# An antibody Fv against a BON domain-containing protein, swap by swap

A glutamate on one strand of the target, a BON domain-containing protein from Kineococcus, draws hydrogen bonds from two heavy-chain loops of the starting antibody. The site also includes a charged helix and a strand surface bearing leucines and a proline.

Target sequence: MEPLIVQRLRDAAEDRRVDPDRTADVTLHLIGGRSLTGSVLAVEDGAAYLDLTGVPTVVDLTTIVAAD

Starting design: VH: EVQLQQSGAELVKPGASVKLSCTASGFTITTFSMHWVKQRPEQGLEWIGRIYPDSGNIKYDPKFQGKATITADTSSNTAYLQLSSLTSEDTAVYYCARGTFFDYWGQGTTLTVSS VL: DIVLTQSQKFMSTSVGDRVSVTCKASQNVGGWLAWYQQKPGQSPKALIYSATNRYSGVPDRFTGSGSGTDFTLTISNVQSEDLAEYFCQQTSSDFSTFGGGTKLEIK

Co-folded model of the target and the binder:
């Protein structure tokens, strides 16, 4: 797990909490080549909580290889 | 074992202030949001607000703006709820809970406001 | 404000029955809904997260369903220990709100 990826996701969650109207989505690139794009609500206990157009998606941080 | 241990029951007079505590064990509060919930028998559960202890970001339900102050002390792994200018309407059980989906709750603290 | 309405405040049933507790949101909350059980004298206990997912240790007779605005907690093969109040909760916004609760009595 890359510490910089985790910090980027925490920063995205905090940016959303401060100004949700100006916060861009994040694209997560996962082990196995899949990607997820959504807003980051929280990073809690080793997982990222994403909102994919209303669908709660909980992503294990260890499966994330990059975040844009 | 994840636990949220809340402070003991309080009996206080109108107009006073009280500070309730919620101490976590089995996890570090900087890794979760921490929430406070009020419960009265006829009124059900009311969300008061939450804090992200890592950043200090706090949000309140508008009904509790000016009534409630939520803080956290990361060194003691404890979240706090302070209630000011107490009235009989503040008589309730207060719960703390953690995380986006409130997976663990404290045992509750009974606050009684009586003259 | 997102209002959650549990239209039945009180339900009575018998051991072995199937009951459904409903929760209607005033706005689309997607799947950002949870269910809690509160037995008399106890704190709430988490049952369901993300509308349909049971927490570990929750009996499989508890089933969450729905998305958007209409949600249901179904209890199959009701047991005497299921005597409790059941609450829905939404977490889709910066604010969380709870339904008014449904008290389940066992005859």
């Amino acid at each position: 797990m890359e510490p910089l990826i985790v910090q980027r996701l925490r920063d995205a969650a905090e940016d959303r909490r401060v100004d949700p109207d100006r916060t861009a989505d994040v694209t997560l690139h996962l082990i196995g080549g899949r990607s997820l794009t959504g807003s980051v609500l929280a990073v809690e206990d080793g997982a990222a909580y994403l909102d994919l157009t209303g669908v709660p998606t909980v992503v294990d941080l260890t499966t994330i290889v990059a975040a844009d | 074992e994840v636990q949220l241990q809340q402070s003991g029951a309080e009996l206080v007079k109108p107009g006073a202030s009280v500070k309730l505590s919620c101490t976590a064990s089995g996890f570090t509060i900087t890794t979760f949001s921490m929430h406070w919930v009020k419960q009265r028998p006829e009124q059900g559960l009311e969300w008061i607000g939450r804090i992200y202890p890592d950043s200090g970001n706090i949000k309140y339900d508008p009904k509790f703006q000016g009534k409630a102050t939520i803080t956290a002390d990361t060194s003691s792994n404890t979240a706090y709820l302070q209630l000011s200018s107490l009235t009989s309407e503040d008589t309730a059980v207060y719960y703390c809970a953690r995380g986006t989906f409130f997976d663990y709750w404290g045992q509750g603290t009974t606050l009684t406001v009586s003259s | 404000d997102i209002v959650l309405t549990q239209s039945q405040k009180f339900m009575s049933t018998s051991v072995g029955d199937r009951v459904s507790v409903t929760c209607k949101a005033s706005q689309n909350v997607g799947g950002w809904l949870a269910w809690y059980q509160q037995k008399p004298g106890q704190s709430p206990k988490a049952l369901i997260y993300s509308a349909t997912n049971r927490y570990s240790g929750v009996p499989d007779r508890f089933t969450g369903s729905g998305s958007g605005t209409d949600f249901t907690l179904t209890i199959s093969n009701v047991q005497s220990e299921d005597l409790a109040e059941y609450f829905c909760q939404q977490t889709s916004s910066d604010f969380s709100t709870f339904g008014g609760g449904t008290k389940l009595e066992i005859k």

All structures and outcomes here are computed predictions, and none has been measured. Residues are numbered sequentially along each chain, not by an antibody scheme. Antibody residues are marked heavy-chain or light-chain, and unmarked ones belong to the target. Each round edits the best design so far, called the reference, and a swap is carried forward only if the variant ranks better.

## Round 1: heavy-chain Thr100Ser

Heavy-chain Thr100, in CDR-H3, hydrogen-bonds to Glu44 through both backbone and side chain. With serine the design ranks far worse and has no reliable pose. Serine keeps the hydroxyl but lacks the methyl group, so nonpolar bulk may matter here.

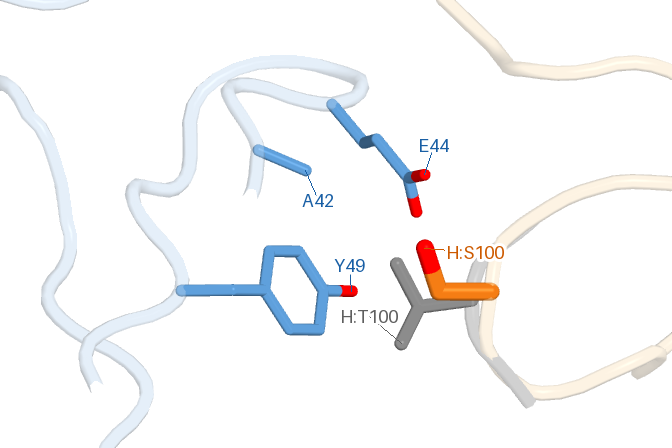
Heavy-chain Thr100Ser is overlaid on the reference pose, with the old side chain gray, the new one orange, and target Ala42, Glu44 and Tyr49 blue. Here and below, any dashes link polar atoms that lie close in one sampled model; the text follows the consensus of the predictions, so the two can differ.

## Round 2: heavy-chain Thr31Ile/Asn57Ser

In CDR-H1, heavy-chain Thr31 bonds backbone to backbone with Asp45. In CDR-H2, heavy-chain Asn57 hydrogen-bonds to Glu14 and rests against Arg17. The pair ranks worse. Its placement is uncertain, and the two effects cannot be separated.

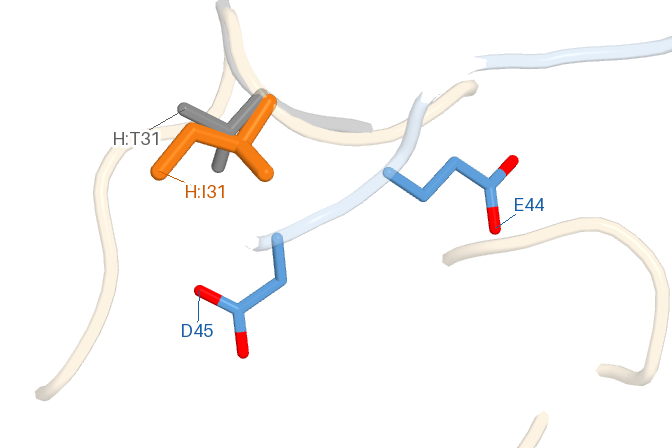
Heavy-chain Thr31Ile is overlaid on the reference pose beside Glu44 and Asp45.

## Round 3: heavy-chain Tyr52Asp

Heavy-chain Tyr52, in CDR-H2, lies against Arg17 of the helix. Aspartate ranks far worse. No dependable pose emerges, but an opposite charge is apparently no substitute for a broad ring beside this arginine.

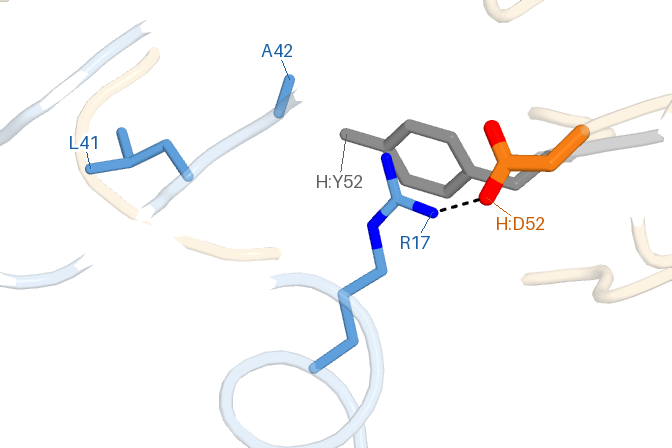
Heavy-chain Tyr52Asp appears with Arg17, Leu41 and Ala42.

## Round 4: light-chain Trp32Leu

Light-chain Trp32, in CDR-L1, covers Leu41, Leu50, Asp51, Gly54 and Pro56, and hydrogen-bonds to the Gly54 backbone. The swap ranks far worse and leaves the pose unresolved. Leucine cannot donate that bond and is probably too small to span the patch.

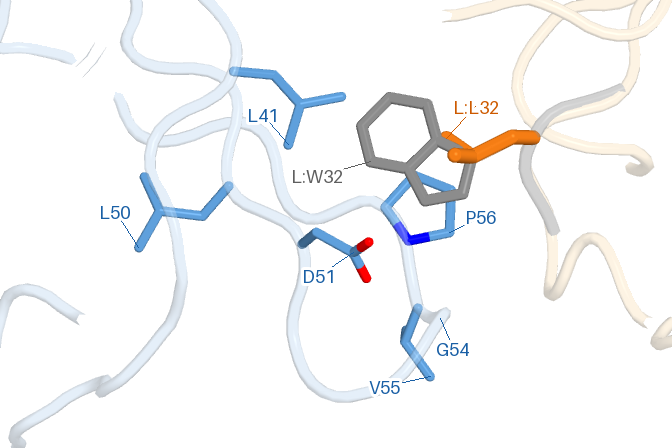
Light-chain Trp32Leu is overlaid on the reference pose among Leu41, Leu50, Asp51, Gly54, Val55 and Pro56.

## Round 5: heavy-chain Thr100Phe

A ring replaces the threonine side chain that bonds to Glu44. This variant ranks better and becomes the reference. Heavy-chain Phe100 keeps the backbone bond to Glu44 and settles against Leu41 and Tyr49, while heavy-chain Phe101 also gains contact with Tyr49. Covering this nonpolar surface seems worth more than the hydroxyl's bond.

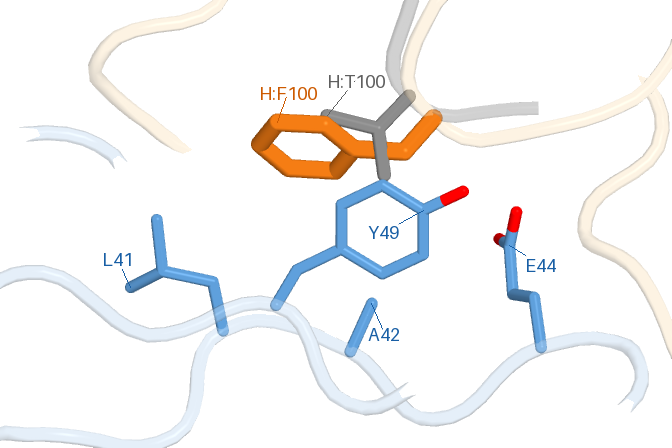
Heavy-chain Thr100Phe appears with Leu41, Ala42, Glu44 and Tyr49.

## Round 6: heavy-chain Asn57Ser

Heavy-chain Asn57 hydrogen-bonds to Glu14 in the reference. Serine on its own ranks worse. It only grazes Glu14, and heavy-chain Ser55 loses its bond there too. Heavy-chain contacts are gained with Arg10, Arg17 and Ala42, but apparently do not make up for serine's shorter reach.

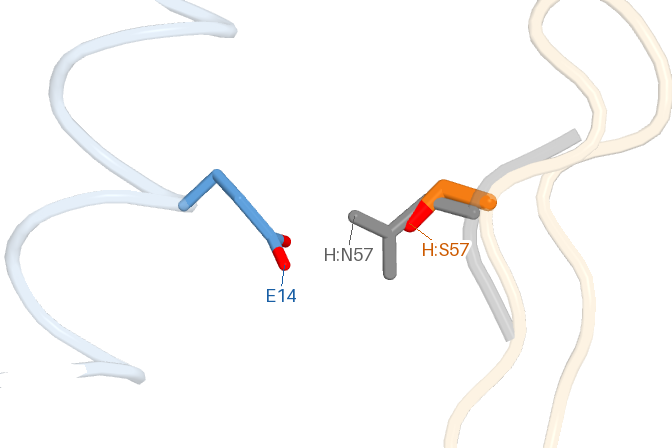
Heavy-chain Asn57Ser is shown near Glu14, with the reference overlaid on the new pose.

## Round 7: light-chain Gly31Ser/Asp94Asn

Light-chain Gly31 shares a backbone hydrogen bond with Gly54, while light-chain Asp94, in CDR-L3, has no lasting contact. Together the swaps rank far worse, with no trustworthy pose. A side chain may crowd the close approach of the two backbones, though either swap could be responsible.

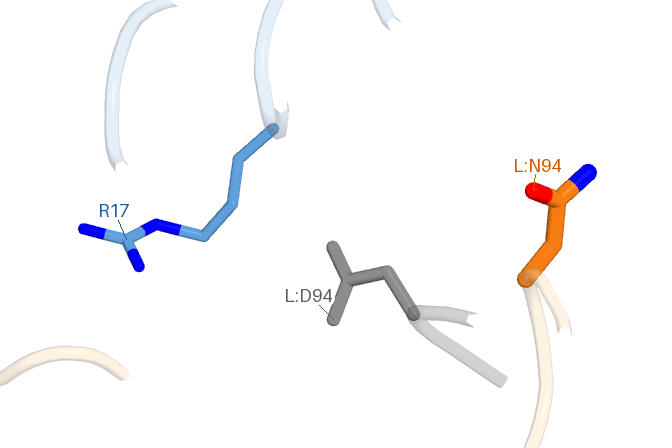
Light-chain Asp94Asn is overlaid on the reference pose near Arg17.

## Round 8: heavy-chain Tyr52Arg

The tyrosine lying against Arg17 becomes an arginine. The result ranks worse. The new side chain forms a salt bridge with Glu44, but the pose shifts: heavy-chain Phe100 leaves Leu41, heavy-chain Ser33 trades its backbone bond from Glu44 to Asp45, and heavy-chain Lys59 nears the like-charged Arg17. The rearrangement probably costs more than the bridge returns.

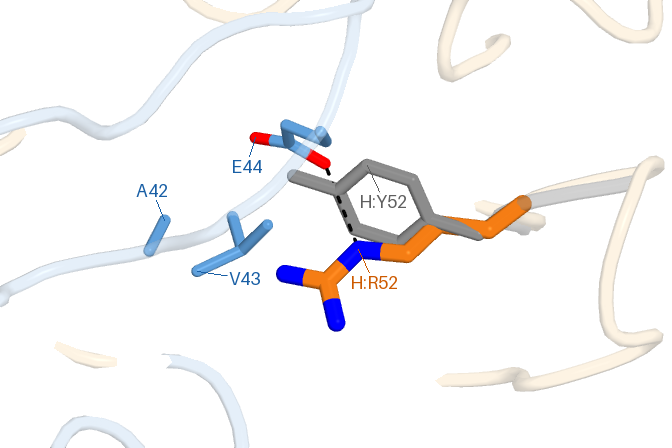
Heavy-chain Tyr52Arg is shown with Ala42, Val43 and Glu44, with the reference overlaid on the new pose.

## Round 9: light-chain Ser92Tyr

Light-chain Ser92, in CDR-L3, makes no consistent contact. Tyrosine ranks better and joins the reference. Its backbone hydrogen-bonds to Arg16, perhaps because the ring helps position the loop. Heavy-chain Tyr52 also gains a bond to Arg17, heavy-chain Asp54 a salt bridge with Arg10, and heavy-chain Phe100 contact with Ala42, while heavy-chain Ser55 releases Glu14. Those same changes accompany the worse result of round 6, so they are unlikely to be the whole explanation.

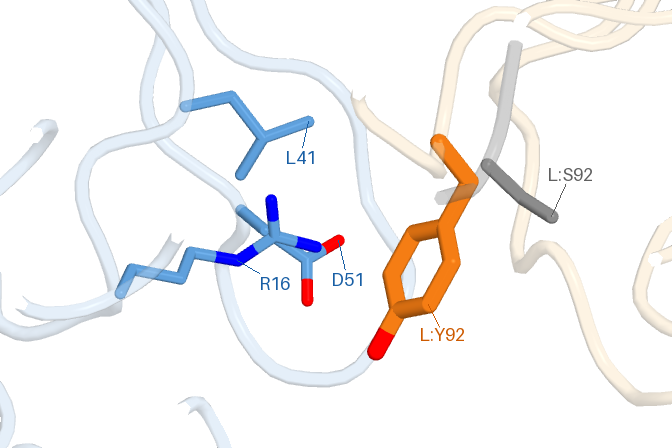
Light-chain Ser92Tyr appears with Arg16, Leu41 and Asp51.

## Round 10: heavy-chain Thr31Ser/light-chain Phe95Leu

Heavy-chain Thr31 holds the Asp45 backbone, and light-chain Phe95, in CDR-L3, has no regular target partner. The combination ranks better, and both swaps are carried forward. Serine keeps the backbone bond and leucine finds no partner either, so the contacts do not explain the gain.

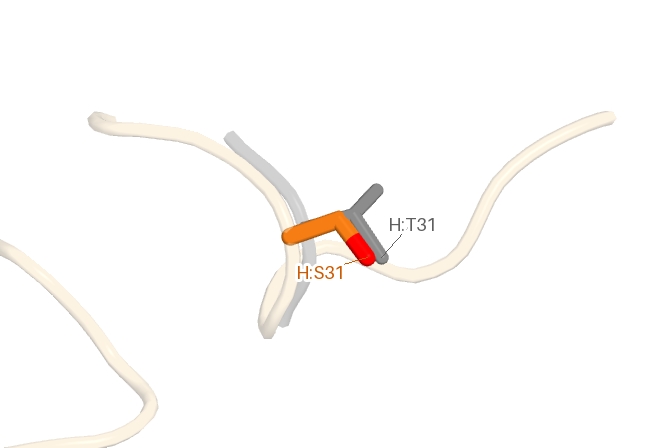
Heavy-chain Thr31Ser is shown, with no target residue close enough to draw.

## Round 11: light-chain Asp94Ala

Light-chain Asp94 now rests against Arg17. Alanine ranks worse. It still touches Arg17, and heavy-chain Arg50 gains a salt bridge with Glu14, so the likely cost is the negative charge removed from beside Arg17.

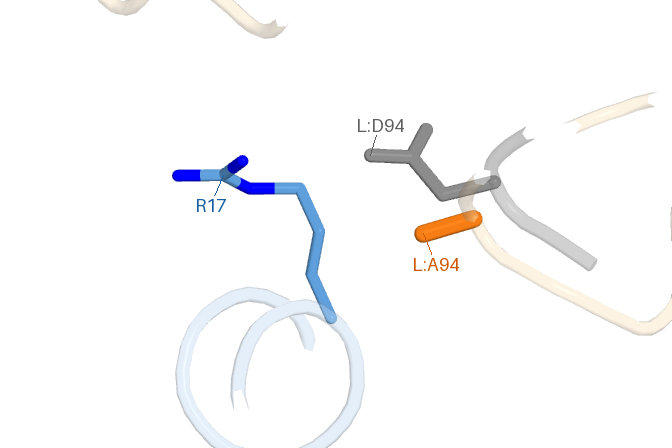
Light-chain Asp94Ala appears beside Arg17.

## Round 12: heavy-chain Phe100Gln/light-chain Tyr92Ser

Heavy-chain Phe100 contacts Leu41, Ala42, Glu44 and Tyr49, and light-chain Tyr92 bonds to Arg16. Replacing both ranks far worse. Glutamine retains only the Glu44 backbone bond and the Tyr49 contact, and serine scarcely reaches Arg16. Heavy-chain Tyr52 also loses Glu44, and the Arg10 salt bridge breaks. This fits rounds 5 and 9, though each swap's share is unknown.

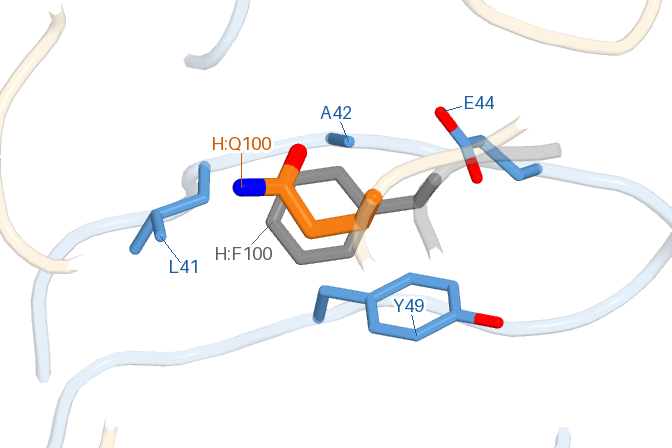
Heavy-chain Phe100Gln appears with Leu41, Ala42, Glu44 and Tyr49.

## Round 13: heavy-chain Arg50Glu/light-chain Gly30Tyr

Heavy-chain Arg50, in CDR-H2, sits near the like-charged Arg17, and light-chain Gly30, in CDR-L1, brushes Gly54. The variant ranks far worse and cannot be placed with confidence. Reversing the charge might be expected to ease repulsion, but the arginine may support its own loop, or the tyrosine may crowd the target.

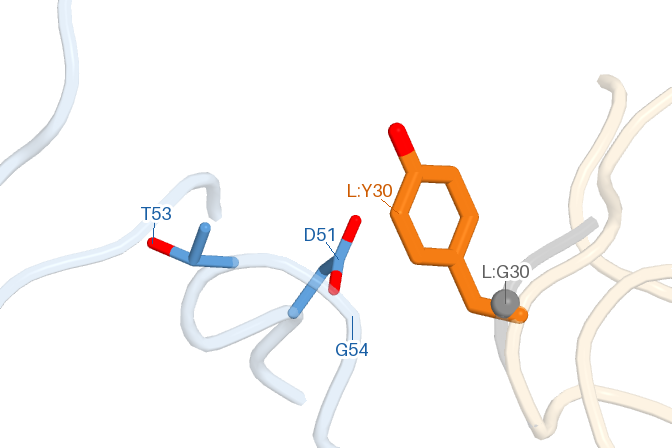
Light-chain Gly30Tyr appears with Asp51, Thr53 and Gly54.

## Round 14: light-chain Gly30Asn/Asp94Glu

Light-chain Gly30 skims Gly54, and light-chain Asp94 lies against Arg17. Enlarging both ranks worse. Asparagine hydrogen-bonds to Asp51 and glutamate forms a salt bridge with Arg17, but existing bonds vanish: light-chain Gly31 to Gly54, light-chain Trp32 to Asp51, and heavy-chain Asn57 to Glu14. The new contacts seem to displace more useful ones.

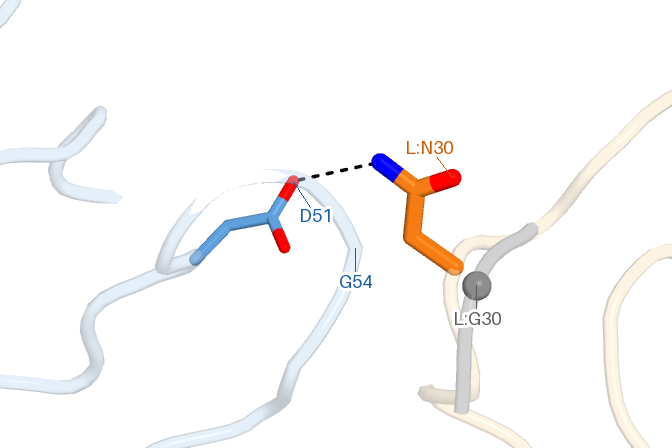
Light-chain Gly30Asn appears with Asp51 and Gly54.

## Round 15: heavy-chain Tyr52Phe/Asp54Leu

Heavy-chain Tyr52 hydrogen-bonds to Arg17 and Glu44, and heavy-chain Asp54 pairs with Arg10. The nonpolar replacements rank worse. Phenylalanine stays against Arg17 without either bond, leucine hardly meets Arg10, and CDR-H3 loses some packing on Glu44, Tyr49 and Val58. This charged region probably needs polar partners, though neither swap is tested alone.

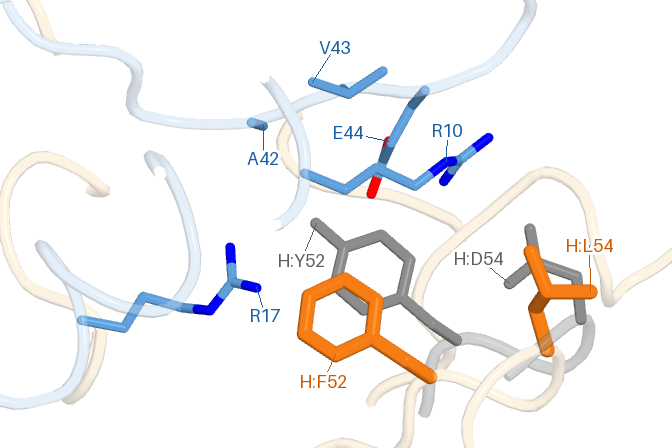
Heavy-chain Tyr52Phe/Asp54Leu appears with Arg10, Arg17, Ala42, Val43 and Glu44.

## Round 16: heavy-chain Ser31His

Heavy-chain Ser31 bonds to the Asp45 backbone. Histidine ranks about the same, so the reference stands. The bond persists, as suits a contact that uses no side-chain atoms.

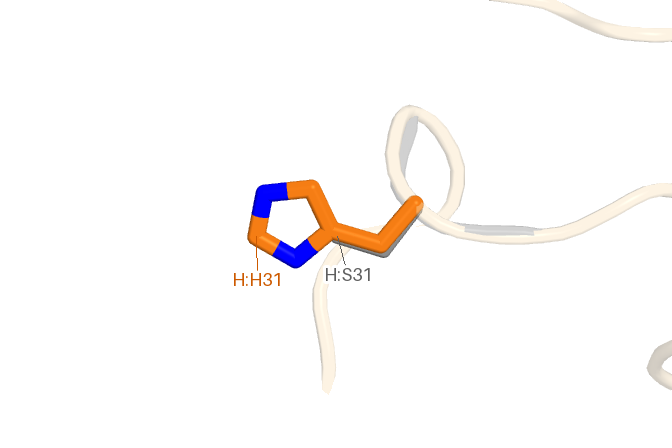
Heavy-chain Ser31His is shown, with no target residue near enough to draw.

## Round 17: heavy-chain Ser31Ala/light-chain Asp94Asn

Heavy-chain Ser31 meets Asp45, and light-chain Asp94 meets Arg17. This pair ranks worse. Alanine keeps the backbone bond, and asparagine bonds to the backbones of Arg16 and Arg17, but heavy-chain Tyr52 and heavy-chain Phe100 lose contacts with Glu44. Rounds 11 and 16 make the lost charge the likelier cause, without proving it.

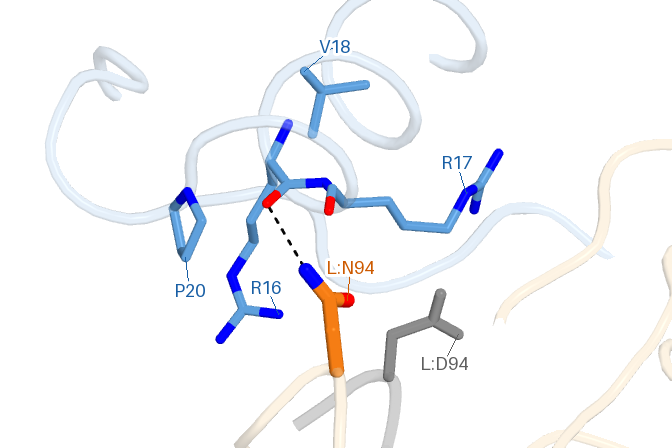
Light-chain Asp94Asn appears with Arg16, Arg17, Val18 and Pro20.

## Round 18: heavy-chain Ser31Thr

The serine bonded to Asp45 returns to the original threonine. The ranking is essentially unchanged, and serine stays. The backbone bond again survives. Since undoing this swap makes little difference, the gain in round 10 probably comes from light-chain Phe95Leu, perhaps through loop shape.

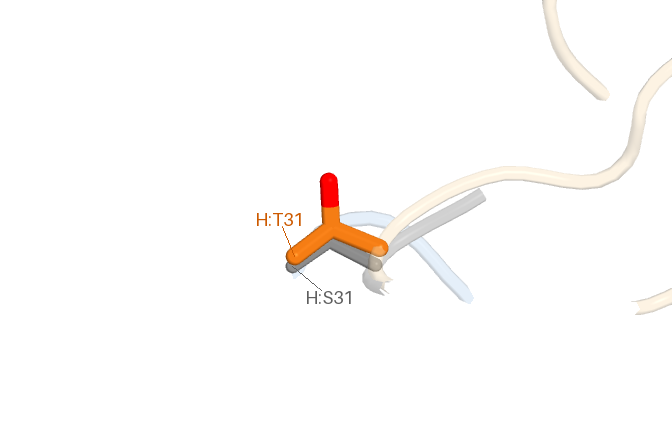
Heavy-chain Ser31Thr is shown, with no target residue within drawing range.

## The final design

The best design carries heavy-chain Thr31Ser/Thr100Phe and light-chain Ser92Tyr/Phe95Leu. It ranks far better than the start, and its interface is predicted with confidence.

Final sequence: VH: EVQLQQSGAELVKPGASVKLSCTASGFTITSFSMHWVKQRPEQGLEWIGRIYPDSGNIKYDPKFQGKATITADTSSNTAYLQLSSLTSEDTAVYYCARGFFFDYWGQGTTLTVSS VL: DIVLTQSQKFMSTSVGDRVSVTCKASQNVGGWLAWYQQKPGQSPKALIYSATNRYSGVPDRFTGSGSGTDFTLTISNVQSEDLAEYFCQQTYSDLSTFGGGTKLEIK

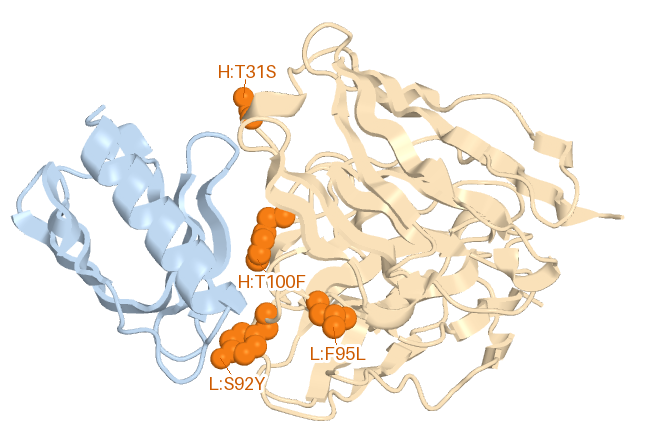
The final complex has the target pale blue, the antibody pale orange, and side chains that differ from the start as orange spheres.

## What this target wants

On the strands, the predictions favor large aromatics: phenylalanine at heavy-chain 100 over Leu41, Ala42 and Tyr49, with its backbone bonded to Glu44, and tryptophan at light-chain 32 across Leu41, Asp51 and Pro56.

Along the charged helix, they favor polar partners: heavy-chain Tyr52 linking Arg17 with Glu44, heavy-chain Asn57 reaching Glu14, light-chain Asp94 beside Arg17, and probably heavy-chain Asp54 facing Arg10. Tyrosine is preferred at light-chain 92, by Arg16, and apparently leucine at light-chain 95. Heavy-chain 31 works through its backbone and accepts serine, threonine or histidine.

The predictions argue against shrinking the aromatics or stripping polar groups from CDR-H2. On the weaker evidence of paired swaps, they also discourage replacing the light-chain glycines at 30 and 31. A new salt bridge or hydrogen bond is not enough to improve the ranking, so weigh each against the contacts it displaces.